# Editing a minibinder against a diphosphoinositol polyphosphate phosphohydrolase 1-like protein

Target, diphosphoinositol polyphosphate phosphohydrolase 1-like from Comatulida (possibly a single domain): MAREIRNKDSKMKKKTNSERTYYADGYRKRSASLCFRTSDFDEVLLVSSTGSPENWVVPGGGLEPDESAGDAAVRELKEEAGVIGRVGKHIGDFELEEGGKKKRTSVFCLVFEEELDEWLDKTESGRRRMWFNIKDALNELKKYKHSQSIYLEESLKTR

Starting minibinder: MVEIREDENGITATFRSTEDGYEVSRTLYGIKNPETGRYPVFYLIPRPTPNNTPKIEIPPESVSEEEIREKVEEFREEYSSQ

Folding the sequences together gives this model.
């Protein structure tokens, strides 16, 4: 018998909390990827939000077991935005506590190398990517993900 | 000393210091919401560690332009004697 339901079970596996990783102090391990198009830092890559596709967010997500935060930043950029980048400057590790949830996000600048035509989140959810100048990126992030606008602001302080 | 930056995206006040042998910064962010003209306010609170692990505090409500300027001045006064 054909078993089309197995495809849904496979997708559900990626959403379980059993795959989340935590630091010893209970903070969830996350990384975020500030990929700049050029060395002038004039444009940064954002991806559409899957829950609210009219809004834009910084690529990023939870670390996998035994994965470094820098490797996670590279992986998440590729999976979410279809962009190949090489990890560059570590901006900082940012702690955020909201609604009883504790996250520590390691934020990296990445060196842009290549855009792919097909990528995981495009195929799975129709996720979009776009280069934004810094002003527009800050405006988009301030409307939806205020804390991520701080990541971008902090990256600009070192230039 | 306190560095203040203002542009169309908002206003920030940054105080850099050395704490327990590490360079750290404290930052007040007033990020302008272009739809309302009000400012969500964020405080970046330093943790003097080798990995620069600041904490972000998110106040419950945004403030007016007059109020953010008052907060920036209070920040400057608090840290100007450092």
């Amino acid at each position: 018998m054909a078993r089309e339901i197995r495809n849904k079970d496979s997708k559900m596996k990626k959403k379980t909390n059993s795959e989340r990783t935590y630091y010893a102090d209970g903070y969830r391990k996350r990384s975020a990827s500030l990929c700049f198009r050029t060395s002038d830092f004039d444009e940064v890559l954002l991806v559409s939000s899957t829950g609210s596709p009219e809004n834009w967010v910084v690529p990023g997500g939870g670390l996998e077991p035994d994965e470094s935060a820098g490797d996670a930043a590279v992986r998440e950029l590729k999976e979410e935005a279809g962009v190949i980048g090489r990890v560059g400057k570590h901006i900082g590790d940012f702690e955020l506590e909201e609604g009883g949830k504790k996250k520590r996000t390691s934020v990296f600048c990445l060196v842009f190398e290549e855009e792919l035509d097909e990528w995981l989140d495009k195929t799975e959810s129709g996720r979009r990517r776009m280069w934004f100048n810094i002003k527009d990126a800050l405006n988009e992030l301030k409307k939806y993900k205020h804390s991520q606008s701080i990541y971008l602001e902090e990256s600009l302080k070192t230039r | 000393m306190v560095e203040i930056r203002e542009d169309e995206n908002g206003i920030t006040a940054t105080f850099r210091s050395t704490e327990d042998g590490y360079e750290v910064s404290r930052t007040l962010y007033g990020i302008k919401n272009p739809e309302t003209g009000r400012y969500p306010v964020f405080y970046l609170i330093p943790r003097p560690t080798p990995n620069n692990t600041p904490k972000i505090e998110i106040p419950p409500e945004s403030v007016s332009e007059e109020e953010i300027r008052e907060k920036v001045e209070e920040f400057r006064e608090e840290y100007s004697s450092q």

All structures and binding outcomes here are computational predictions, and none has been measured.

## 1. How do Thr14Tyr, Tyr29Glu and Ile56Leu fare together?

Prediction: The candidate ranks far below the starting design, which remains the baseline.

No reliable binding pose emerges. In the baseline, binder Thr14 only grazes target Lys157, while Ile56 rests on target Phe94 and Ile150. Binder Tyr29 lies against target Ile150 and Glu153 and hydrogen-bonds to Glu154. A glutamate might be repelled by those acids, but the edits' effects cannot be separated.

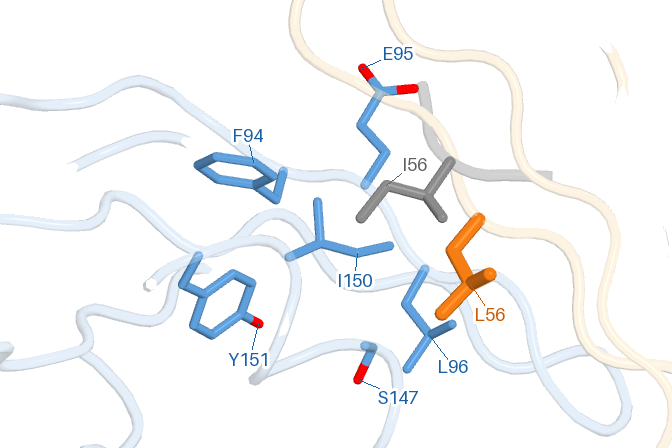
Ile56Leu near target Phe94, Leu96 and Ile150, with the old side chain gray, the new one orange and target residues blue. The close-ups each come from a single predicted structure, whose polar contacts are dashed; a bond that most other predictions lack is treated as absent in the text.

## 2. What does Tyr29Phe do?

Prediction: It comes out far behind the baseline.

This edit on the binder's third strand removes only a hydroxyl, yet the model can no longer place the binder confidently. Phenylalanine keeps the ring but cannot hydrogen-bond to target Glu154, which suggests that this bond is an important anchor.

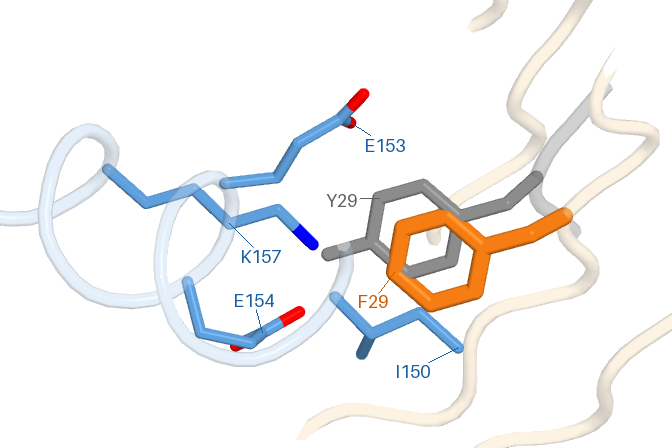
Tyr29Phe beside target Ile150, Glu153, Glu154 and Lys157.

## 3. What about Ile56Leu alone?

Prediction: The ranking is essentially unchanged, and the baseline stays.

On the binder's fifth strand, leucine still touches target Ile150 but gives up isoleucine's contact with Phe94 and its backbone hydrogen bond to Glu95. Elsewhere, binder Pro34 gains contact with target Lys143, perhaps offsetting the loss.

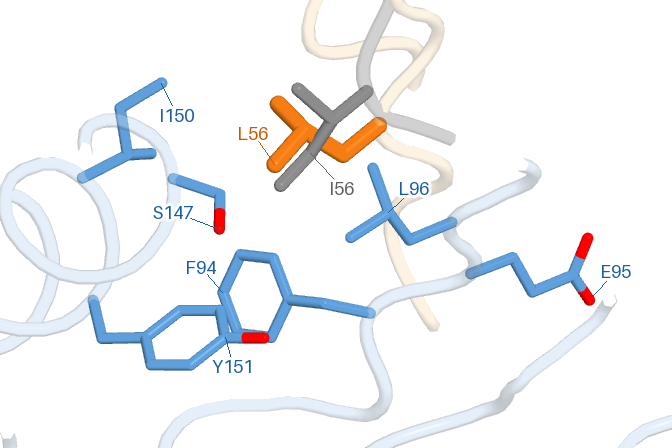
Ile56Leu among target Phe94, Glu95, Leu96 and Ile150.

## 4. Where do Tyr29His, Ile31Glu and Leu44Arg land?

Prediction: Together they rank far lower than the baseline.

No dependable pose is found. Besides replacing binder Tyr29, the candidate puts charges where Ile31 lay against target Lys142 and Leu44 against target Phe94 and Glu154. Opposite charges are within reach in both places, but may be poor substitutes for nonpolar packing.

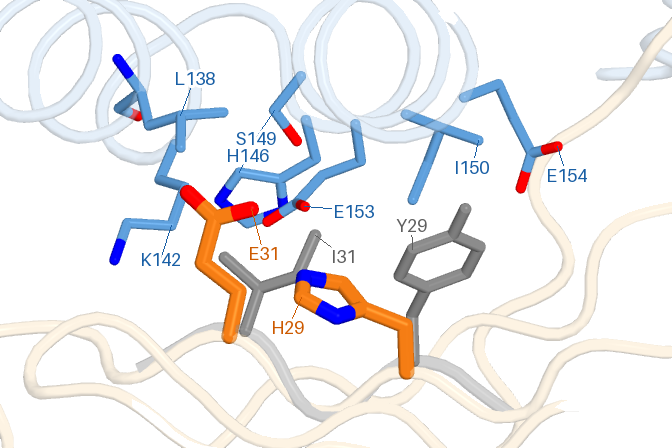
Tyr29His and Ile31Glu, laid onto the earlier design's pose, near target Lys142, His146, Ile150 and Glu154.

## 5. What happens with Arg5Glu, Pro40Tyr and Pro54Phe?

Prediction: The candidate comes out far ahead and becomes the baseline.

Binder position 5 loses its salt bridge to target Glu153, while Tyr40 leans on target His146 as proline did. On the binder's fifth strand, Phe54 keeps the contact with target Phe94 and the backbone bond to Glu95, and adds a backbone bond to Asp93. Binder Leu44 also reaches target Ile150, and Thr53 reaches target Glu95.

Proline has no backbone NH to donate, so replacing it plausibly improves pairing with the target's strand, although no edit is tested alone.

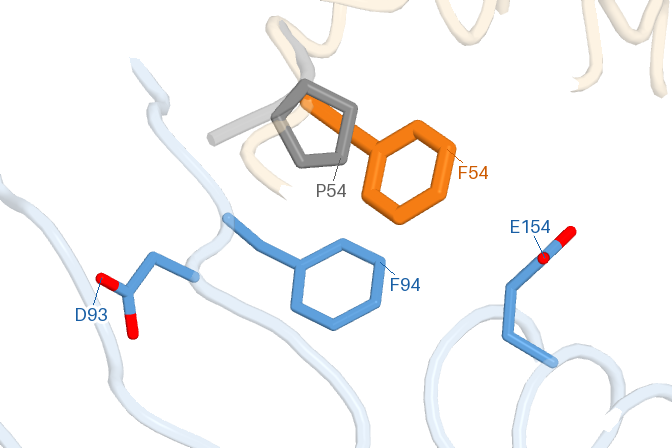
Pro54Phe beside target Asp93, Phe94 and Glu154.

## 6. How does Ile56Leu do on this baseline?

Prediction: It ranks lower and is dropped.

Binder Ile56 now touches target Phe94, Leu96 and Ile150. Leucine keeps Ile150 and the backbone bond to Glu95, but trades Phe94 and Leu96 for Ser147. Binder Leu44 also slips off target Ile150. Isoleucine, which branches closer to the backbone, seems to fit this nonpolar patch better.

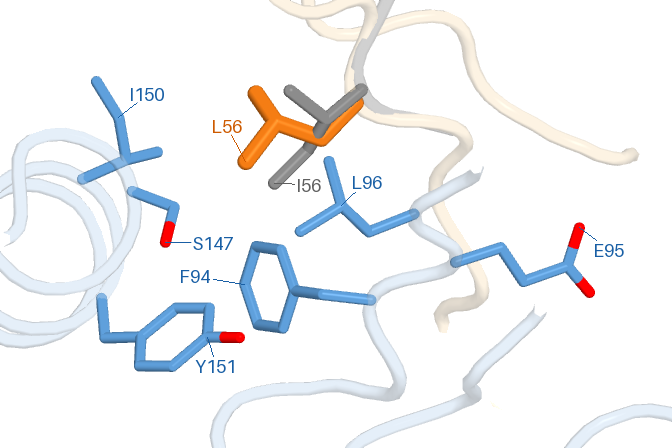
Ile56Leu with target Phe94, Leu96, Ser147 and Ile150.

## 7. What is the effect of Asn9Leu?

Prediction: The edit is predicted to stabilize the complex and joins the baseline.

In a binder loop, Asn9 hydrogen-bonds to Asn139 on a target helix. Leucine gives up that bond and nestles against both Asn139 and Lys142. Lysine's long hydrocarbon stem can support nonpolar packing, which may be worth more than a hydrogen bond that competes with water.

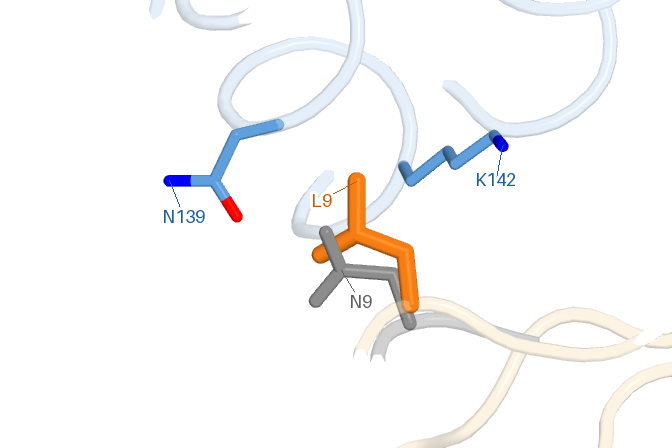
Asn9Leu next to target Asn139 and Lys142.

## 8. How does Arg47Leu compare?

Prediction: It ranks about level with the baseline and is not kept.

Arg47, in a binder loop, forms a salt bridge with target Glu95, whereas leucine hardly reaches that residue. The bridge apparently contributes little overall, perhaps because it is costly to pull charged groups away from water.

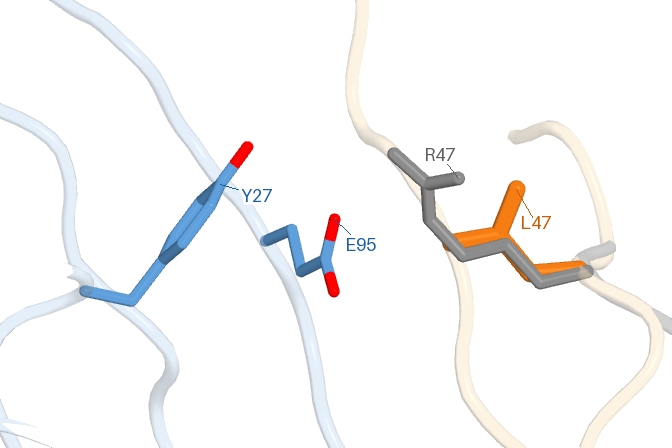
Arg47Leu near target Tyr27 and Glu95.

## 9. What comes of Leu9Asn, Tyr29Met and Asn52Glu?

Prediction: This combination falls far behind the baseline.

The binder has no convincing pose. The edits undo the Leu9 gain, remove Tyr29's ring and hydroxyl, and replace Asn52, a loop residue that hydrogen-bonds to the backbone of target Ile91 and Asp93. Given candidate 2, losing Tyr29 could be enough to explain the result.

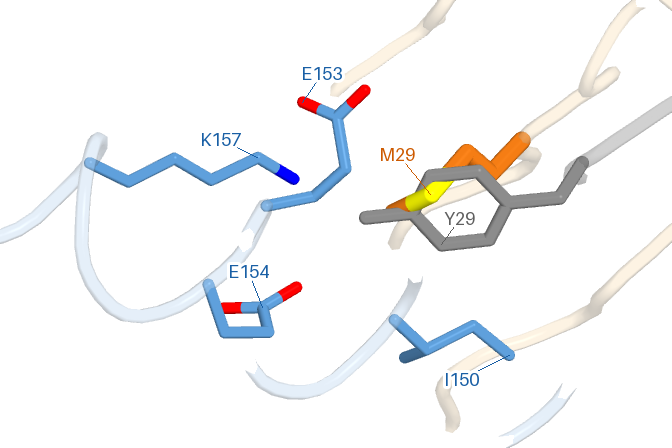
Tyr29Met beside target Ile150, Glu153 and Glu154.

## 10. What does Phe42Tyr do?

Prediction: It ranks higher and is carried forward.

On the binder's fourth strand, the ring still sits against target His146 and Ile150, and tyrosine adds a hydrogen bond to His146. The gain probably comes from adding a polar partner without sacrificing any packing.

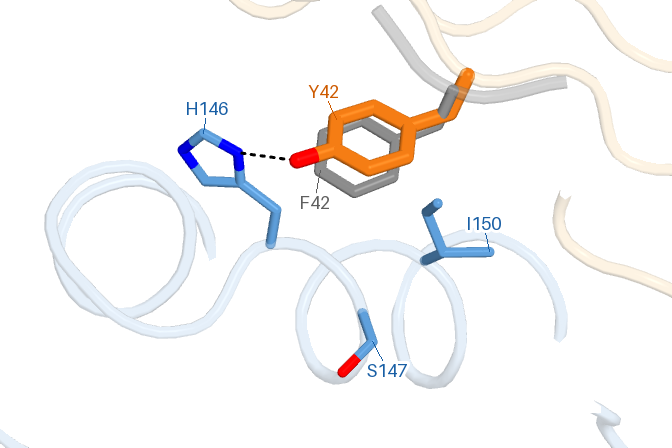
Phe42Tyr against target His146, Ser147 and Ile150.

## 11. How does Ile56Leu fare alongside Tyr42?

Prediction: It is predicted to destabilize the complex, so Ile56 stays.

Leucine holds on to target Phe94 and the Glu95 backbone and gains Ile150, but loses Leu96. Although binder Tyr42 picks up target Ser147, binder Leu44 leaves Ile150 and binder Asn52 lets go of target Ile91 and Gly92. Lost Leu96 contact is common to this candidate and candidate 6, and may help explain both setbacks.

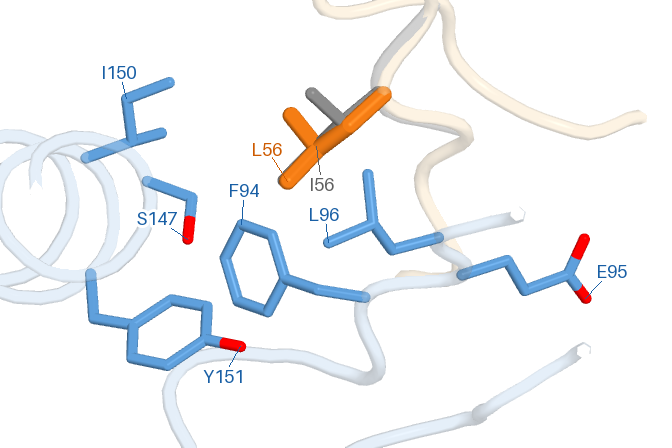
Ile56Leu amid target Phe94, Glu95, Leu96 and Ile150.

## 12. Where do Tyr29His, Tyr42Gln and Thr53Tyr rank?

Prediction: They rank far lower, leaving the baseline in place.

Binder His29 still touches target Ile150 but hydrogen-bonds to Glu153 instead of Glu154. Gln42 keeps its packing but loses the bond to target His146. Contacts from binder Asn52 to target Gly92 and from binder Ile58 to target Glu98 also disappear. Tyr53 gains hydrogen bonds to target Glu95 and Arg104, but these apparently cannot make up for the losses.

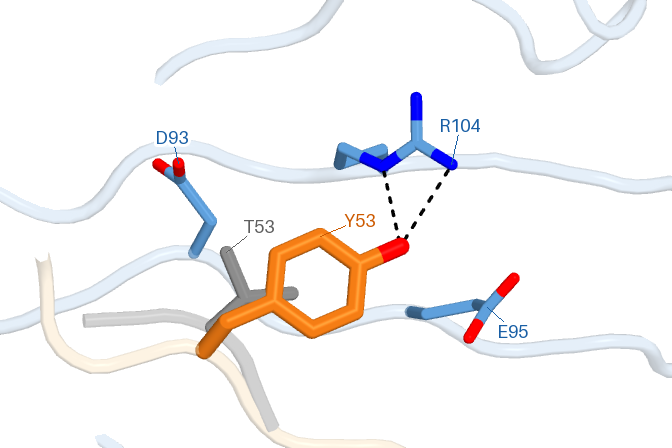
Thr53Tyr near target Asp93, Glu95 and Arg104.

## 13. What about Tyr42Trp, Asn52Lys and Phe54Asn?

Prediction: The candidate comes out far behind.

Binder Trp42 covers target His146, Ser147 and Ile150 but makes no hydrogen bond to His146. Lys52 keeps the backbone bond to target Asp93 while losing Ile91 and Gly92. Asn54 has the same partners as phenylalanine, with less nonpolar surface to offer target Phe94. Binder Thr53 and Ile58 also lose their contacts with target Asp93 and Glu98, respectively. Any of these changes could contribute.

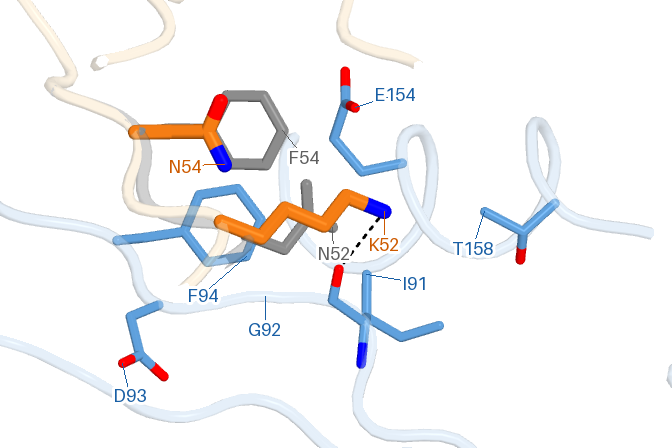
Phe54Asn and Asn52Lys along target Ile91, Gly92, Asp93 and Phe94.

## 14. What is the effect of Ile31Val?

Prediction: The edit ranks far below the baseline.

On the binder's third strand, Ile31 spans target Lys142 and His146. Valine, one carbon smaller, touches only Lys142. Binder Tyr42 gains target Ser147, but binder Asn52 and Ile58 lose target Gly92 and Glu98. Those distant changes suggest a shifted pose, though the contacts do not fully explain so large a drop.

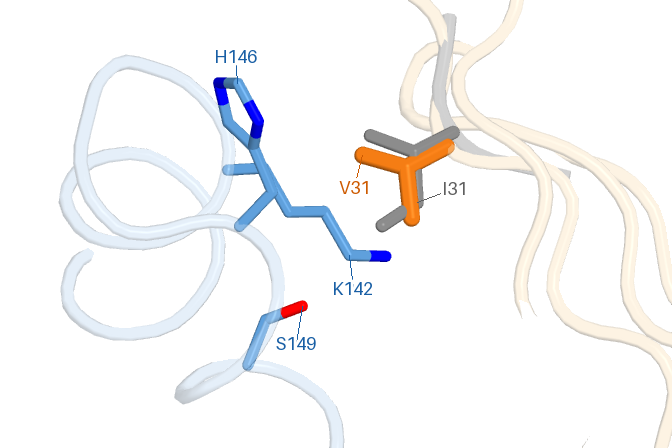
Ile31Val beside target Lys142, His146 and Ser149.

## 15. How do Leu9Met, Leu44Glu and Arg47Gly fare?

Prediction: They finish far behind the baseline.

The model settles on no trustworthy pose. Binder Leu9's contacts with target Asn139 and Lys142 and Arg47's salt bridge are both at stake, but Leu44Glu is the likeliest suspect. It places an acid where leucine meets target Phe94, Ile150 and Glu154, risking both burial of a charge and repulsion.

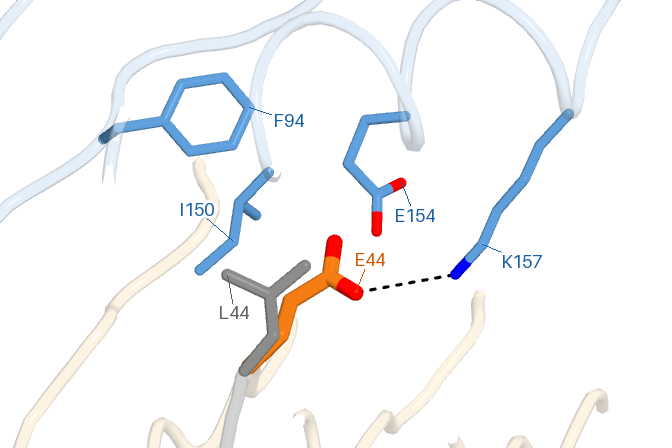
Leu44Glu near target Phe94, Ile150, Glu154 and Lys157.

## 16. What does Leu9Glu do?

Prediction: It is predicted to destabilize the complex substantially and is discarded.

Binder Leu9 sits against target Asn139 and Lys142, but glutamate only brushes them and forms no salt bridge with the lysine. As in candidate 7, this spot seems to reward nonpolar contact.

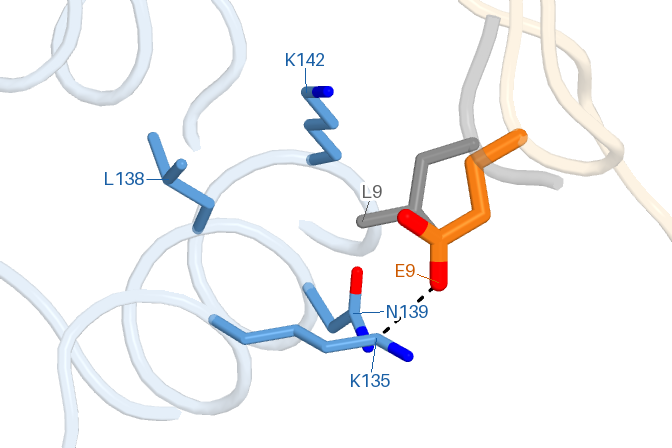
Leu9Glu near target Lys135, Leu138, Asn139 and Lys142.

## 17. What happens with Arg47Lys, Phe54Tyr and Ile58Lys?

Prediction: The candidate ranks higher and becomes the baseline.

Binder Lys47 keeps the salt bridge to target Glu95 and adds packing there, despite the nearby positive charge of target Arg104. Tyr54 preserves phenylalanine's contacts. In a binder loop, Lys58 trades packing on target Leu96 and Glu98 for a salt bridge with Glu98. Binder Ser25 also gains a hydrogen bond to target Lys157. The new charge pair may help, but the credit belongs to the edits as a group.

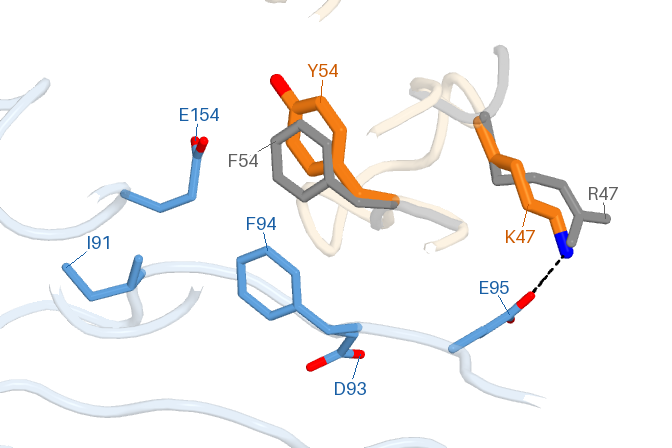
Phe54Tyr and Arg47Lys beside target Asp93, Phe94 and Glu95.

## 18. How does Asn51Glu compare?

Prediction: The ranking hardly moves, so the baseline stands.

Asn51, in a binder loop, only skims target His90, Gly92 and Asp93. Glu51 makes a backbone hydrogen bond to Asp93, but with no clear benefit, perhaps because its side chain brings a negative charge near that acid.

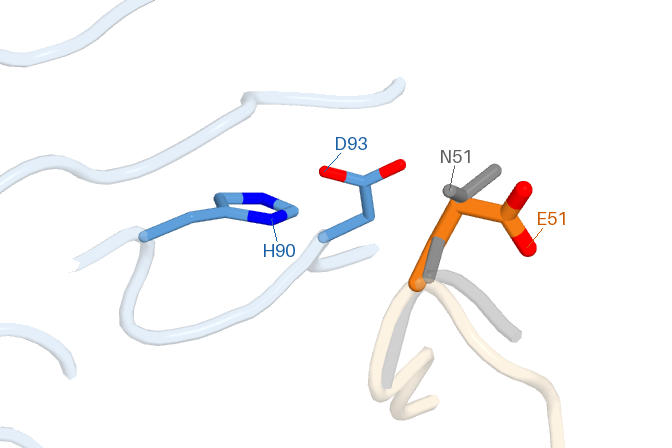
Asn51Glu near target His90 and Asp93.

## What this target wants

Candidate 17 is the best overall and ranks far above the start, with a confidently predicted interface. It carries Arg5Glu, Asn9Leu, Pro40Tyr, Phe42Tyr, Arg47Lys, Pro54Tyr and Ile58Lys.

Final minibinder: MVEIEEDELGITATFRSTEDGYEVSRTLYGIKNPETGRYYVYYLIPKPTPNNTYKIEKPPESVSEEEIREKVEEFREEYSSQ

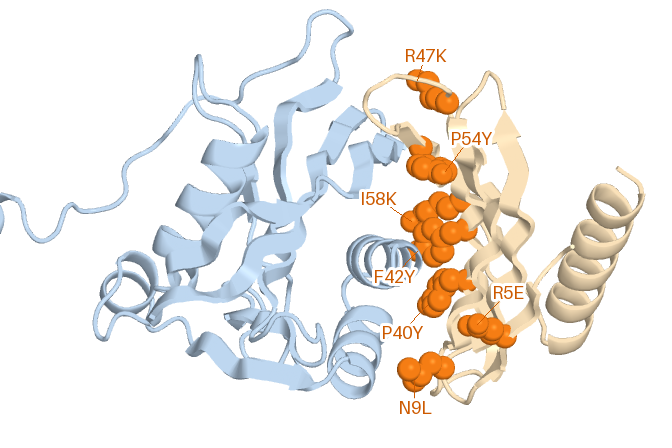
The final complex, with the target pale blue, the binder pale orange and side chains that differ from the start as orange spheres.

Against the target's helices, the predictions favor binder tyrosines that both pack and hydrogen-bond: Tyr29 with target Ile150 and Glu154, and Tyr42 with target Ile150 and His146. They also favor nonpolar side chains of sufficient reach, with binder Leu9 on target Asn139 and Lys142, and binder Ile31 spanning target Lys142 and His146.

Along the target strand, the preferred designs pair backbones with Asp93 and Glu95 through binder positions 52, 54 and 56. They keep Asn52, an aromatic residue at 54, and Leu44 and Ile56 against target Phe94. Binder lysines at 47 and 58 suit target Glu95 and Glu98, though neither is tested alone, and position 47 tolerates leucine.

The predictions argue against replacing binder Tyr29, shortening Ile31, putting glutamate at position 9, or using leucine at 56 in the improved designs. Charges at position 44 also look risky, although that evidence comes only from combined edits.